# Sequence variants of a nanobody directed at MprA

The target is the response regulator MprA from Geobacteraceae.

Target sequence: MSIVKVLLIEDNSDDEFLALRTLKKMGFFDVKVARDGREAINMLLGDESAGLPPQIDPPSFMLLDLRLPKLDGLEVLRKLRSSGRTSGVPVYVLTSSEDPHDKEVCKNLGVIAFLPKPLTVDVFQSVLQSSAG

Starting nanobody, numbered sequentially along the chain: QLQLQESGPGLVKPSETLSLTCTVSGGSVSTSGFLESWIRQPPGKGLEWIGHIDHRENTNYNPSLENRVTISVDTSKNQFSLKLSSVTAADTAVYYCARAVFFPGKEPAIVYRGQGTLVTVSS

Modelled complex:
């Protein structure tokens, strides 16, 4: 049995703060943050062109904002799903609104749930209950 | 901050019942999405999962122990408990309470674990 490790992928500092506060309230204390899509890929998969290995082990789950600079969240998700190292990691999408097209693409890529911003304990706990049951 | 603290007698006589309580602070016991769990580590051995209880009080126990194990929750005290009956010296271990979470397609993972308490079974 292993300790839960979280990767939060979020470029907005206010959204990051609120998400981290909610995660801490729920007992998720081992949280890493990536602030753009390239950073997320470098952390999880490394940088092959620079000969750099992954910086972290695959997390227990990820919280992913689709609206990211450099490499957008859908492209991050596609890359992670195509790599054996990360293809099975549970992903929850953070969104300010649900675009039906983005929602369908994310479902096809195995996203577990969509979480509105700001992330709150009540919402995330409810989603965890549904996933377990 | 979520905290879990084990309490109970450190010494139990053979054939009696080992009884431990885990007090939850900084969060609520029986929170949906979480599994309130008991784990132990006998001296010189690896960790052994004992069982867990969910927010609807559904229990799941290690088959090797299930005939002797009861896990229960007391929401009024924000606690969950372990009773292990008919103990022998083989039940001497460090006992931990833990909160776990289940992700689809994955084994449960520990969100937070207490510091542990040694329980010795001896005359």
């Amino acid at each position: 049995m292993s300790i839960v490790k979280v990767l939060l992928i979020e470029d907005n500092s206010d959204d990051e703060f609120l998400a981290l506060r909610t995660l801490k309230k729920m007992g998720f204390f081992d949280v890493k943050v990536a602030r753009d899509g390239r950073e997320a890929i470098n952390m999880l998969l490394g940088d092959e062109s620079a000969g750099l290995p992954p910086q972290i082990d695959p997390p227990s789950f990820m919280l992913l904002d689709l609206r990211l600079p450099k490499l957008d969240g859908l492209e991050v998700l596609r890359k992670l799903r195509s790599s054996g190292r990360t293809s099975g990691v549970p992903v929850y999408v953070l969104t300010s609104s649900e675009d039906p097209h983005d929602k369908e693409v994310c479902k096809n890529l195995g996203v577990i749930a969509f979480l509105p911003k700001p992330l709150t304990v009540d919402v995330f706990q409810s989603v965890l209950q549904s996933s377990a049951g | 901050q979520l905290q879990l603290q084990e309490s109970g007698p450190g010494l139990v006589k053979p054939s009696e019942t080992l009884s431990l309580t885990c007090t939850v602070s900084g969060g609520s016991v029986s929170t949906s999405g979480f599994l309130e769990s008991w784990i132990r580590q006998p001296p010189g051995k690896g960790l052994e999962w004992i069982g867990h209880i969910d927010h609807r009080e559904n229990t799941n126990y290690n088959p090797s122990l299930e005939n002797r194990v009861t896990i229960s929750v007391d929401t009024s005290k924000n606690q969950f408990s372990l009773k292990l009956s008919s103990v022998t010296a083989a039940d001497t271990a460090v006992y931990y309470c833990a909160r776990a979470v289940f992700f689809p397609g994955k084994e449960p993972a520990i969100v937070y674990r207490g510091q542990g308490t040694l329980v010795t079974v001896s005359s």

All structures, and the effect of every substitution, are computed predictions rather than measurements.

Step 1. A100I and F102R, both in CDR3, are predicted to make the nanobody bind far more strongly than the starting sequence. A100 has no steady contact with the target, while the larger isoleucine just reaches target M1. F102 rests against target A132, which the arginine only brushes. Binder W49 also loses contact with target M1, and binder V111 with target F28. These contacts do not explain so large a gain, and neither substitution can be credited alone. Both are kept, and this variant becomes the parent sequence on which the next step builds.

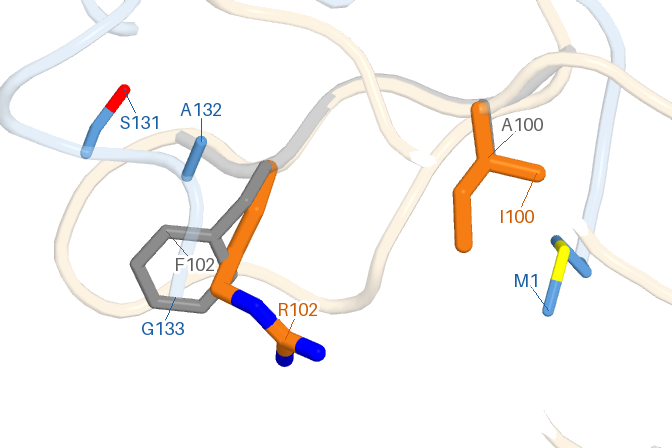
F102R and A100I near target M1, S131, A132 and G133, with old side chains in gray, new ones in orange and target residues in blue. These views use one predicted model apiece and draw its polar contacts as dashes; a bond that most other predictions lack is treated as absent in the text.

Step 2. The variant with L35F in CDR1, H55L in CDR2 and K106T in CDR3 is predicted to bind better than the parent sequence. F35 reaches target A132, where leucine had no steady contact. L55 gives up the histidine's hydrogen bond to target Q129, which now bonds to the backbone of binder G33 and loses its packing with binder S32. T106 stays against target P90 but lacks the lysine's hydrogen bond to the backbone of target G88. The new contacts may outweigh the lost ones, although the individual effects cannot be separated. All three substitutions are carried forward.

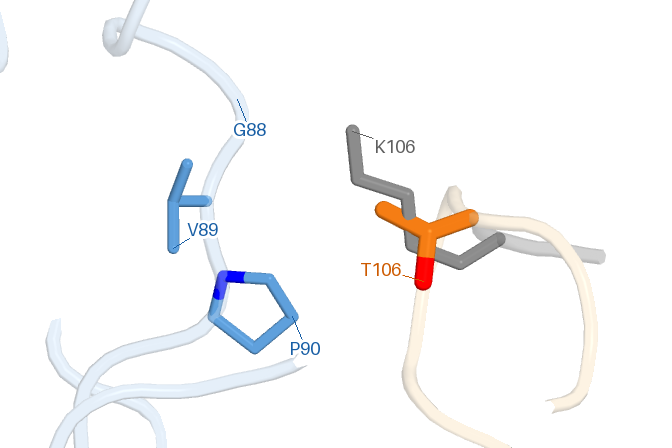
K106T beside target G88, V89 and P90.

Step 3. After P104L in CDR3, modelled binding deteriorates sharply. The proline lies against target I112 and S131, whereas the leucine leaves both and meets target G133. Binder V101 also loses target L128. Proline restricts the backbone, so it may hold this part of the loop in a shape that a more flexible residue cannot maintain, even a hydrophobic one. The parent sequence keeps P104.

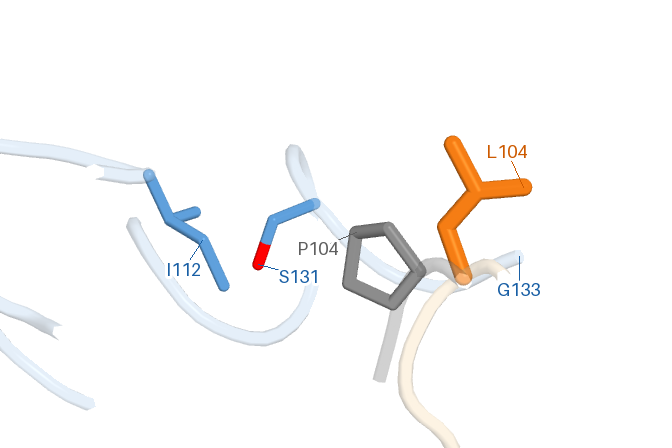
P104L with target I112, S131 and G133.

Step 4. For the variant combining F34Q in CDR1 with F103S and Y112L in CDR3, predicted binding is far weaker than that of the parent sequence. In the parent, F34 contacts target M26, F28 and L128; F103 sits against target S60, F61, P90 and Y92; and binder Y112 covers target G27 and F29. The variant cannot be placed reliably on the target, so its contacts are unknown. Taking aromatic rings away from these largely nonpolar patches probably removes much of the packing, but no single substitution can be blamed. None is kept.

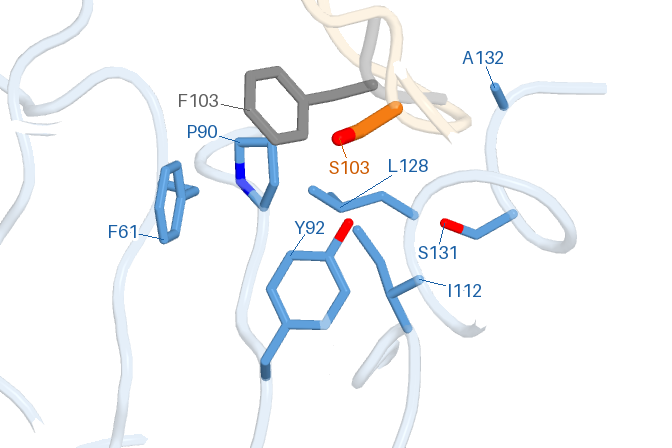
F103S, laid onto the parent's pose, among target F61, P90, Y92, I112 and L128.

Step 5. F103L is expected to leave the binder less potent than the parent sequence. Leucine still touches target S60 and F61 but no longer reaches P90 or Y92. Elsewhere, binder F35 loses target A132, and binder I110 loses its packing with target S2. Hydrophobic character alone seems insufficient here, since the longer, flat phenyl ring spans a site that leucine only partly covers. F103 stays.

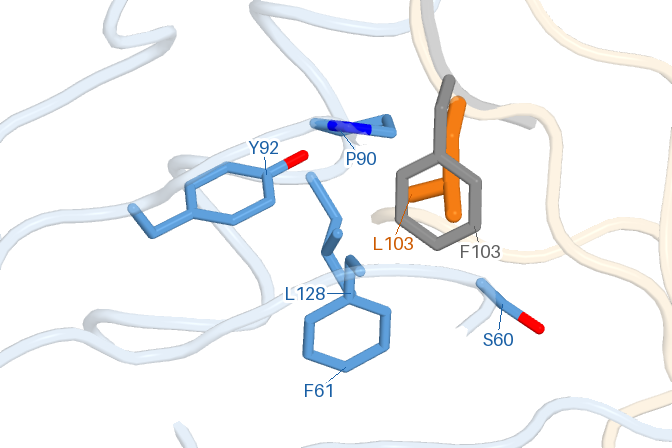
F103L among target S60, F61, P90, Y92 and L128.

Step 6. The variant with G33I in CDR1 and F103Y and V111T in CDR3 is computed to bind far worse than the parent sequence. No dependable bound arrangement emerges. In the parent, the G33 backbone bonds to target Q129, F103 occupies the site around target F61 and Y92, and V111 rests on target G27. Added bulk at the glycine, or a hydroxyl at either nonpolar position, could be responsible, and this step cannot distinguish them. The parent sequence is unchanged.

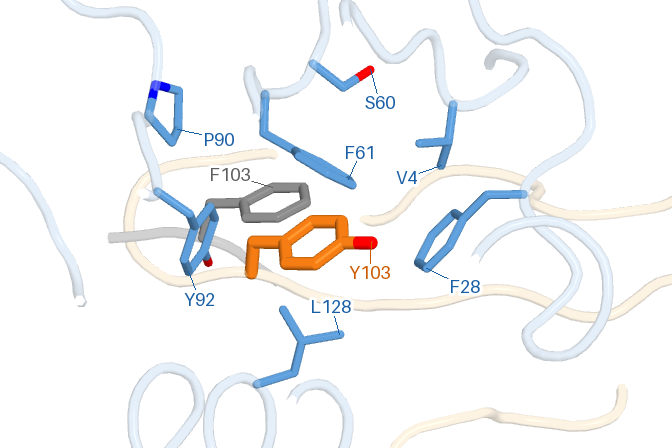
F103Y with target V4, F28, S60, F61, P90, Y92 and L128.

Step 7. With F34M in CDR1, predicted binding declines. Methionine preserves the contacts with target M26 and F28 but misses L128. Binder I100 and F103 gain contacts with target M1 and V4 respectively, while binder F35 and I110 lose their packing with target A132 and S2. A slim, flexible side chain probably fills this hydrophobic patch less well than a rigid ring does. F34 is retained.

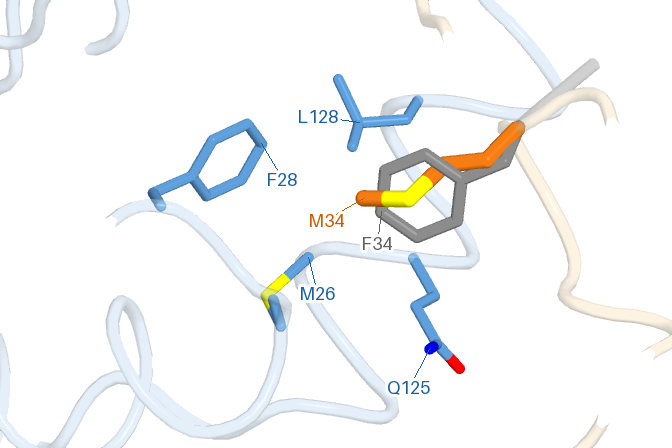
F34M beside target M26, F28, Q125 and L128.

Step 8. For the CDR1 variant S32L, modelled binding is stronger than that of the parent sequence. Serine only grazes Q125, S126 and Q129 on a target helix, whereas leucine settles against them. Binder E107 also gains a hydrogen bond to the backbone of target M1. These helix residues are polar, but their side chains include methylene groups, which plausibly offer a surface for a nonpolar residue long enough to reach them. S32L joins the parent sequence.

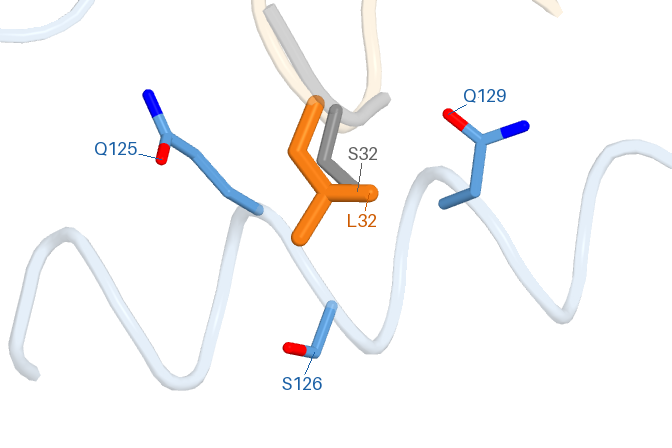
S32L alongside target Q125, S126 and Q129.

Step 9. F103L, now made in the parent sequence that carries L32, is predicted to render the binder less potent. Again leucine keeps target S60 and F61 and gives up P90 and Y92. A new contact between binder P104 and target S131 does not make up the difference. Seeing the same loss in two backgrounds supports the inference that this site needs the full reach of the ring. The substitution is dropped.

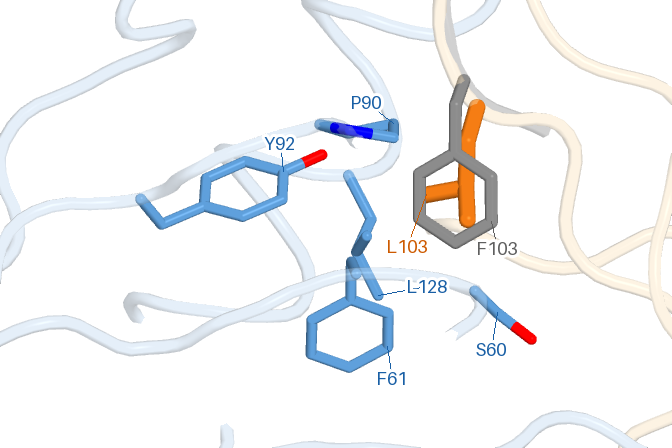
F103L with target S60, F61, P90, Y92 and L128.

Step 10. The CDR3 variant with P104R and T106R is expected to bind worse than the parent sequence. Position 104 trades target I112 for G133, and neighboring binder F103 loses target Y92. R106 keeps the contact with target P90 and adds both packing and a hydrogen bond at the backbone of target G88. The shift at 104 resembles step 3, so losing the proline may be the cost, though this step does not isolate it. An added hydrogen bond does not guarantee a better design, and neither substitution is kept.

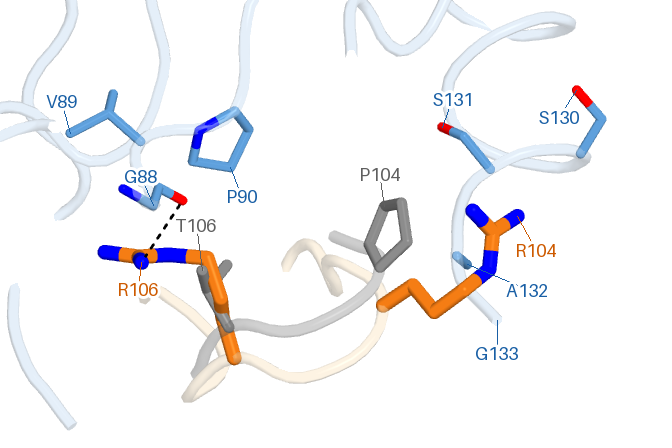
T106R and P104R near target G88, P90, S131 and G133.

Step 11. After V111L in CDR3, computed binding remains comparable to that of the parent sequence. Valine contacts target G27, and leucine extends this to target F28, while binder F34 regains contact with target L128. The position appears to have room for a slightly larger aliphatic side chain, but the extra contact brings no clear benefit. The parent sequence keeps V111.

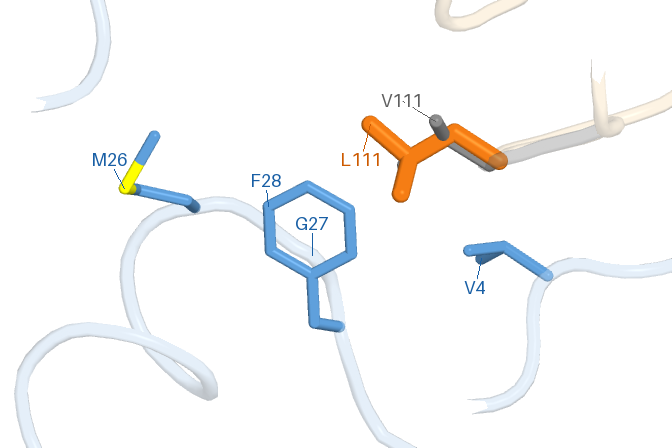
V111L beside target V4, M26, G27 and F28.

Step 12. For the CDR1 variant G33M, predicted binding is far weaker than that of the parent sequence. Glycine forms a backbone hydrogen bond to target Q129, whereas with methionine no trustworthy complex is obtained. Having no side chain, glycine may let the loop approach the helix closely, or adopt backbone angles that other residues disfavor. Either reading also fits the variant containing G33I in step 6. G33 stays.

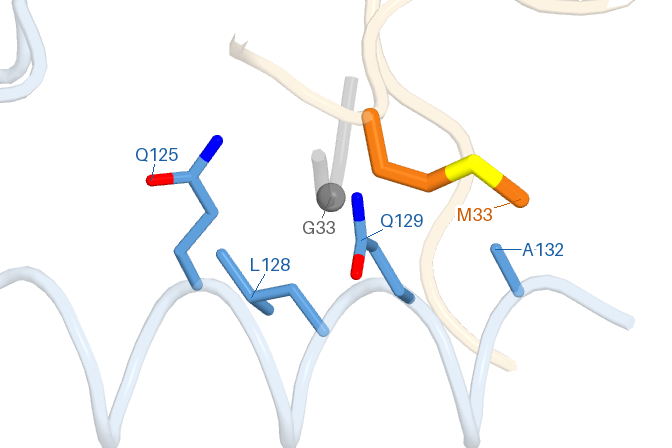
G33M near target Q125, L128, Q129 and A132.

Step 13. A109L in CDR3 is expected to make the binder far less potent than the parent sequence. Both side chains touch target V4, but the surroundings rearrange. Binder F103 loses target S60 and gains L128, and binder E107 loses its hydrogen bond to target M1. Binder F34 and P104 pick up target L128 and S131 respectively. The larger residue may be pushing the loop out of a close fit that alanine allows. A109 is retained.

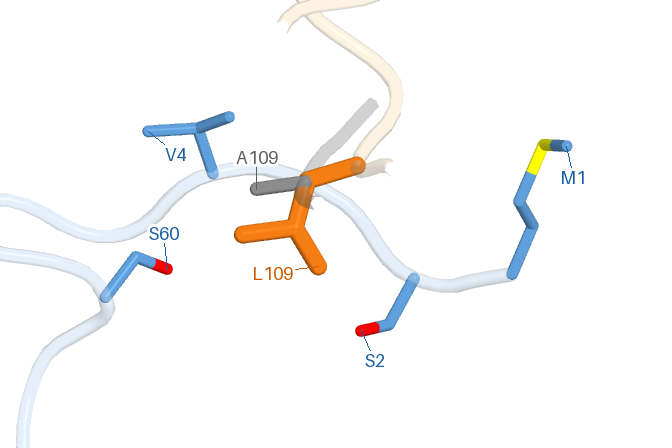
A109L with target M1, S2, V4 and S60.

Step 14. The F103Y variant is predicted to bind far worse than the parent sequence. Phenylalanine nestles against target S60, F61, P90 and Y92, but the tyrosine variant has no well-defined position on the target. The only chemical difference is a hydroxyl at the tip of the ring, which suggests that the site lacks either room or a hydrogen-bond partner for it. This substitution could by itself account for the outcome of step 6, as could the loss of G33. F103 stays.

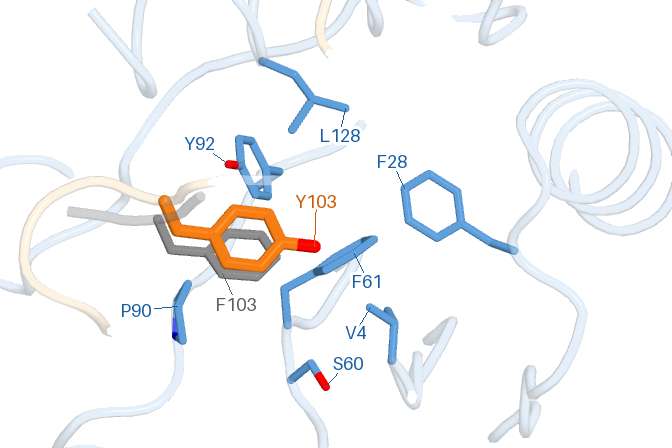
F103Y among target V4, F28, S60, F61, P90, Y92 and L128.

Step 15. With F35S in CDR1 and I110Y and V111F in CDR3, modelled binding falls steeply. In the parent sequence, I110 lies along target M1, S2 and I3, and its backbone pairs with those of target S2 and V4. Binder V111 touches target G27, and binder F35 touches target A132. The variant yields no reliable structure to compare. Bulky rings might disrupt the backbone pairing, and serine might fall short of A132, but these causes cannot be separated. None of the substitutions is kept.

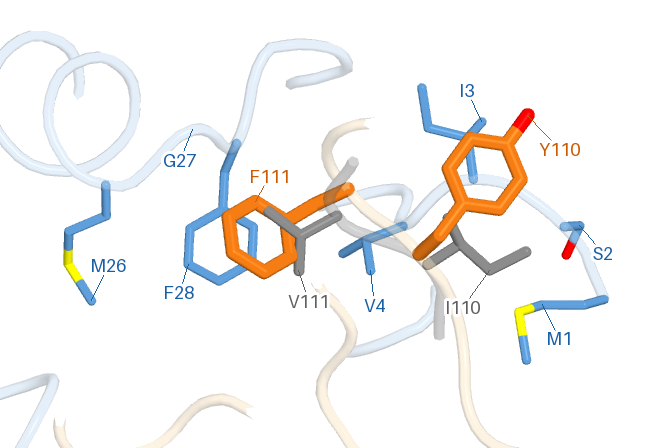
I110Y and V111F beside target M1 to V4 and M26 to F28.

Step 16. For the variant with L32D in CDR1 and R102F in CDR3, computed binding is far weaker than that of the parent sequence. Aspartate keeps target Q125 but loses S126 and Q129. R102, which in this parent touches target A132 and bonds to its backbone, reverts to a phenylalanine with no steady contact. Binder F103 loses target S60 and binder E107 its bond to target M1, while binder F34 and P104 gain target Q125 and S131. A short, charged side chain probably covers the helix poorly, and the missing arginine bond may add to the cost. L32 and R102 remain.

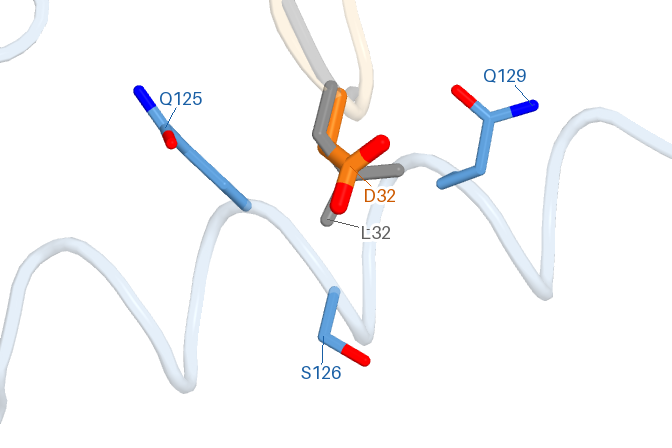
L32D alongside target Q125, S126 and Q129.

Step 17. T31H and F34W, both in CDR1, are predicted to leave the binder far less potent than the parent sequence. Position 31 only skims target Q125 with either side chain. Tryptophan keeps target M26 and F28 and adds Q125 and L128, and binder F103 also reaches L128. However, binder G33 loses its hydrogen bond to target Q129, binder L32 loses target S126, and binder V101 loses target L128. The larger ring may gain its contacts by displacing its neighbors, although a role for T31H cannot be excluded. Both substitutions are dropped.

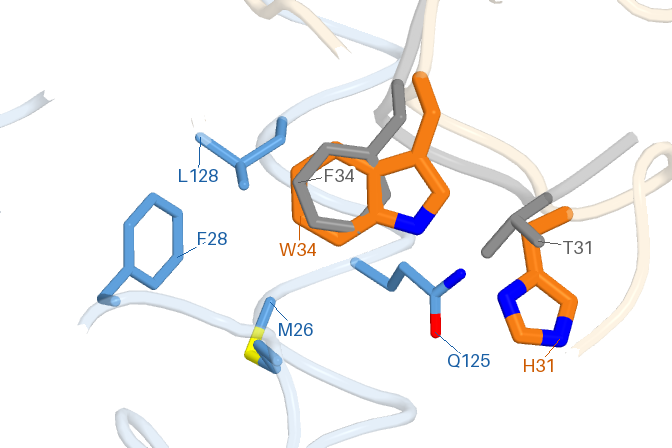
F34W and T31H near target M26, F28, Q125 and L128.

Step 18. The CDR1 variant F35Y is expected to bind about as well as the parent sequence. Phenylalanine rests on target A132, while tyrosine makes only light contact with target Q129 and A132. In contrast to position 103, this position tolerates a hydroxyl, perhaps because the ring tip can point toward solvent. The parent sequence keeps F35.

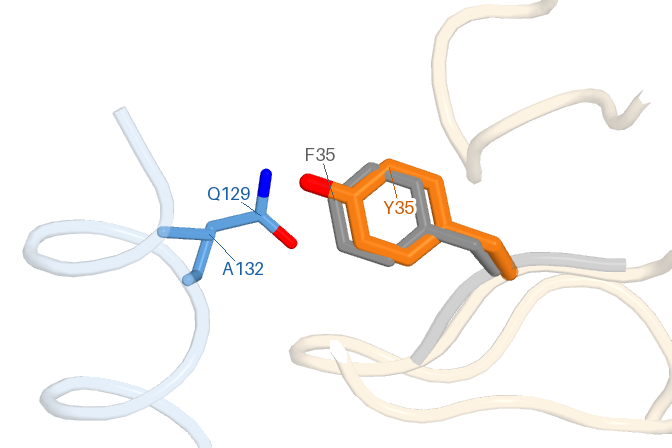
F35Y beside target Q129 and A132.

The best design overall is the one from step 8. It carries S32L, L35F, H55L, A100I, F102R and K106T, and it is predicted to bind far better than the starting nanobody, with a confidently modelled interface.

Final sequence: QLQLQESGPGLVKPSETLSLTCTVSGGSVSTLGFFESWIRQPPGKGLEWIGHIDLRENTNYNPSLENRVTISVDTSKNQFSLKLSSVTAADTAVYYCARIVRFPGTEPAIVYRGQGTLVTVSS

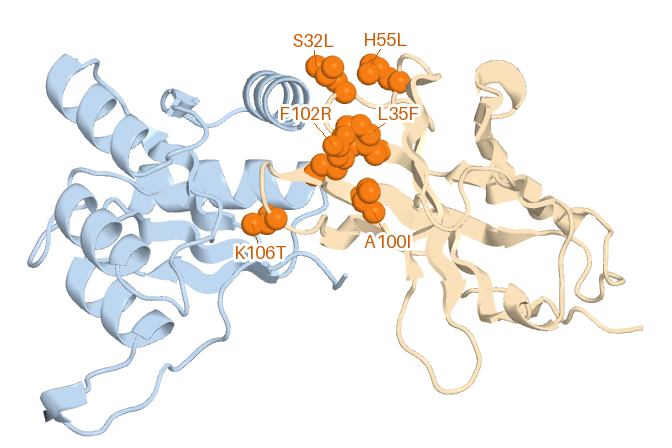
The final complex, with the target in pale blue, the binder in pale orange and the side chains that differ from the start as orange spheres.

The predictions favor a binder that meets MprA mainly through closely fitted nonpolar side chains in CDR1 and CDR3. Binder position 103 calls for phenylalanine against target S60, F61, P90 and Y92, where leucine covers too little and tyrosine fares much worse. Position 34 likewise prefers phenylalanine to methionine against target M26 and F28. Along the target helix that bears Q129, the favored pair is leucine at binder position 32 for packing and glycine at 33 for a backbone hydrogen bond. Proline at 104 and a small alanine at 109 appear to keep CDR3 seated.

The best design also has binder I110 paired with the backbone of target S2 and V4, and binder R102 bonded to target A132, though these positions are varied only alongside others. There is some freedom at binder position 35, for phenylalanine or tyrosine, and at 111, for valine or leucine. The predictions argue against adding bulk at 33 or 109, replacing the proline at 104 and altering the ring at 103. Less certainly, because they come in combinations, they also disfavor aspartate at 32, glutamine or tryptophan at 34, and aromatic residues at 110 and 111.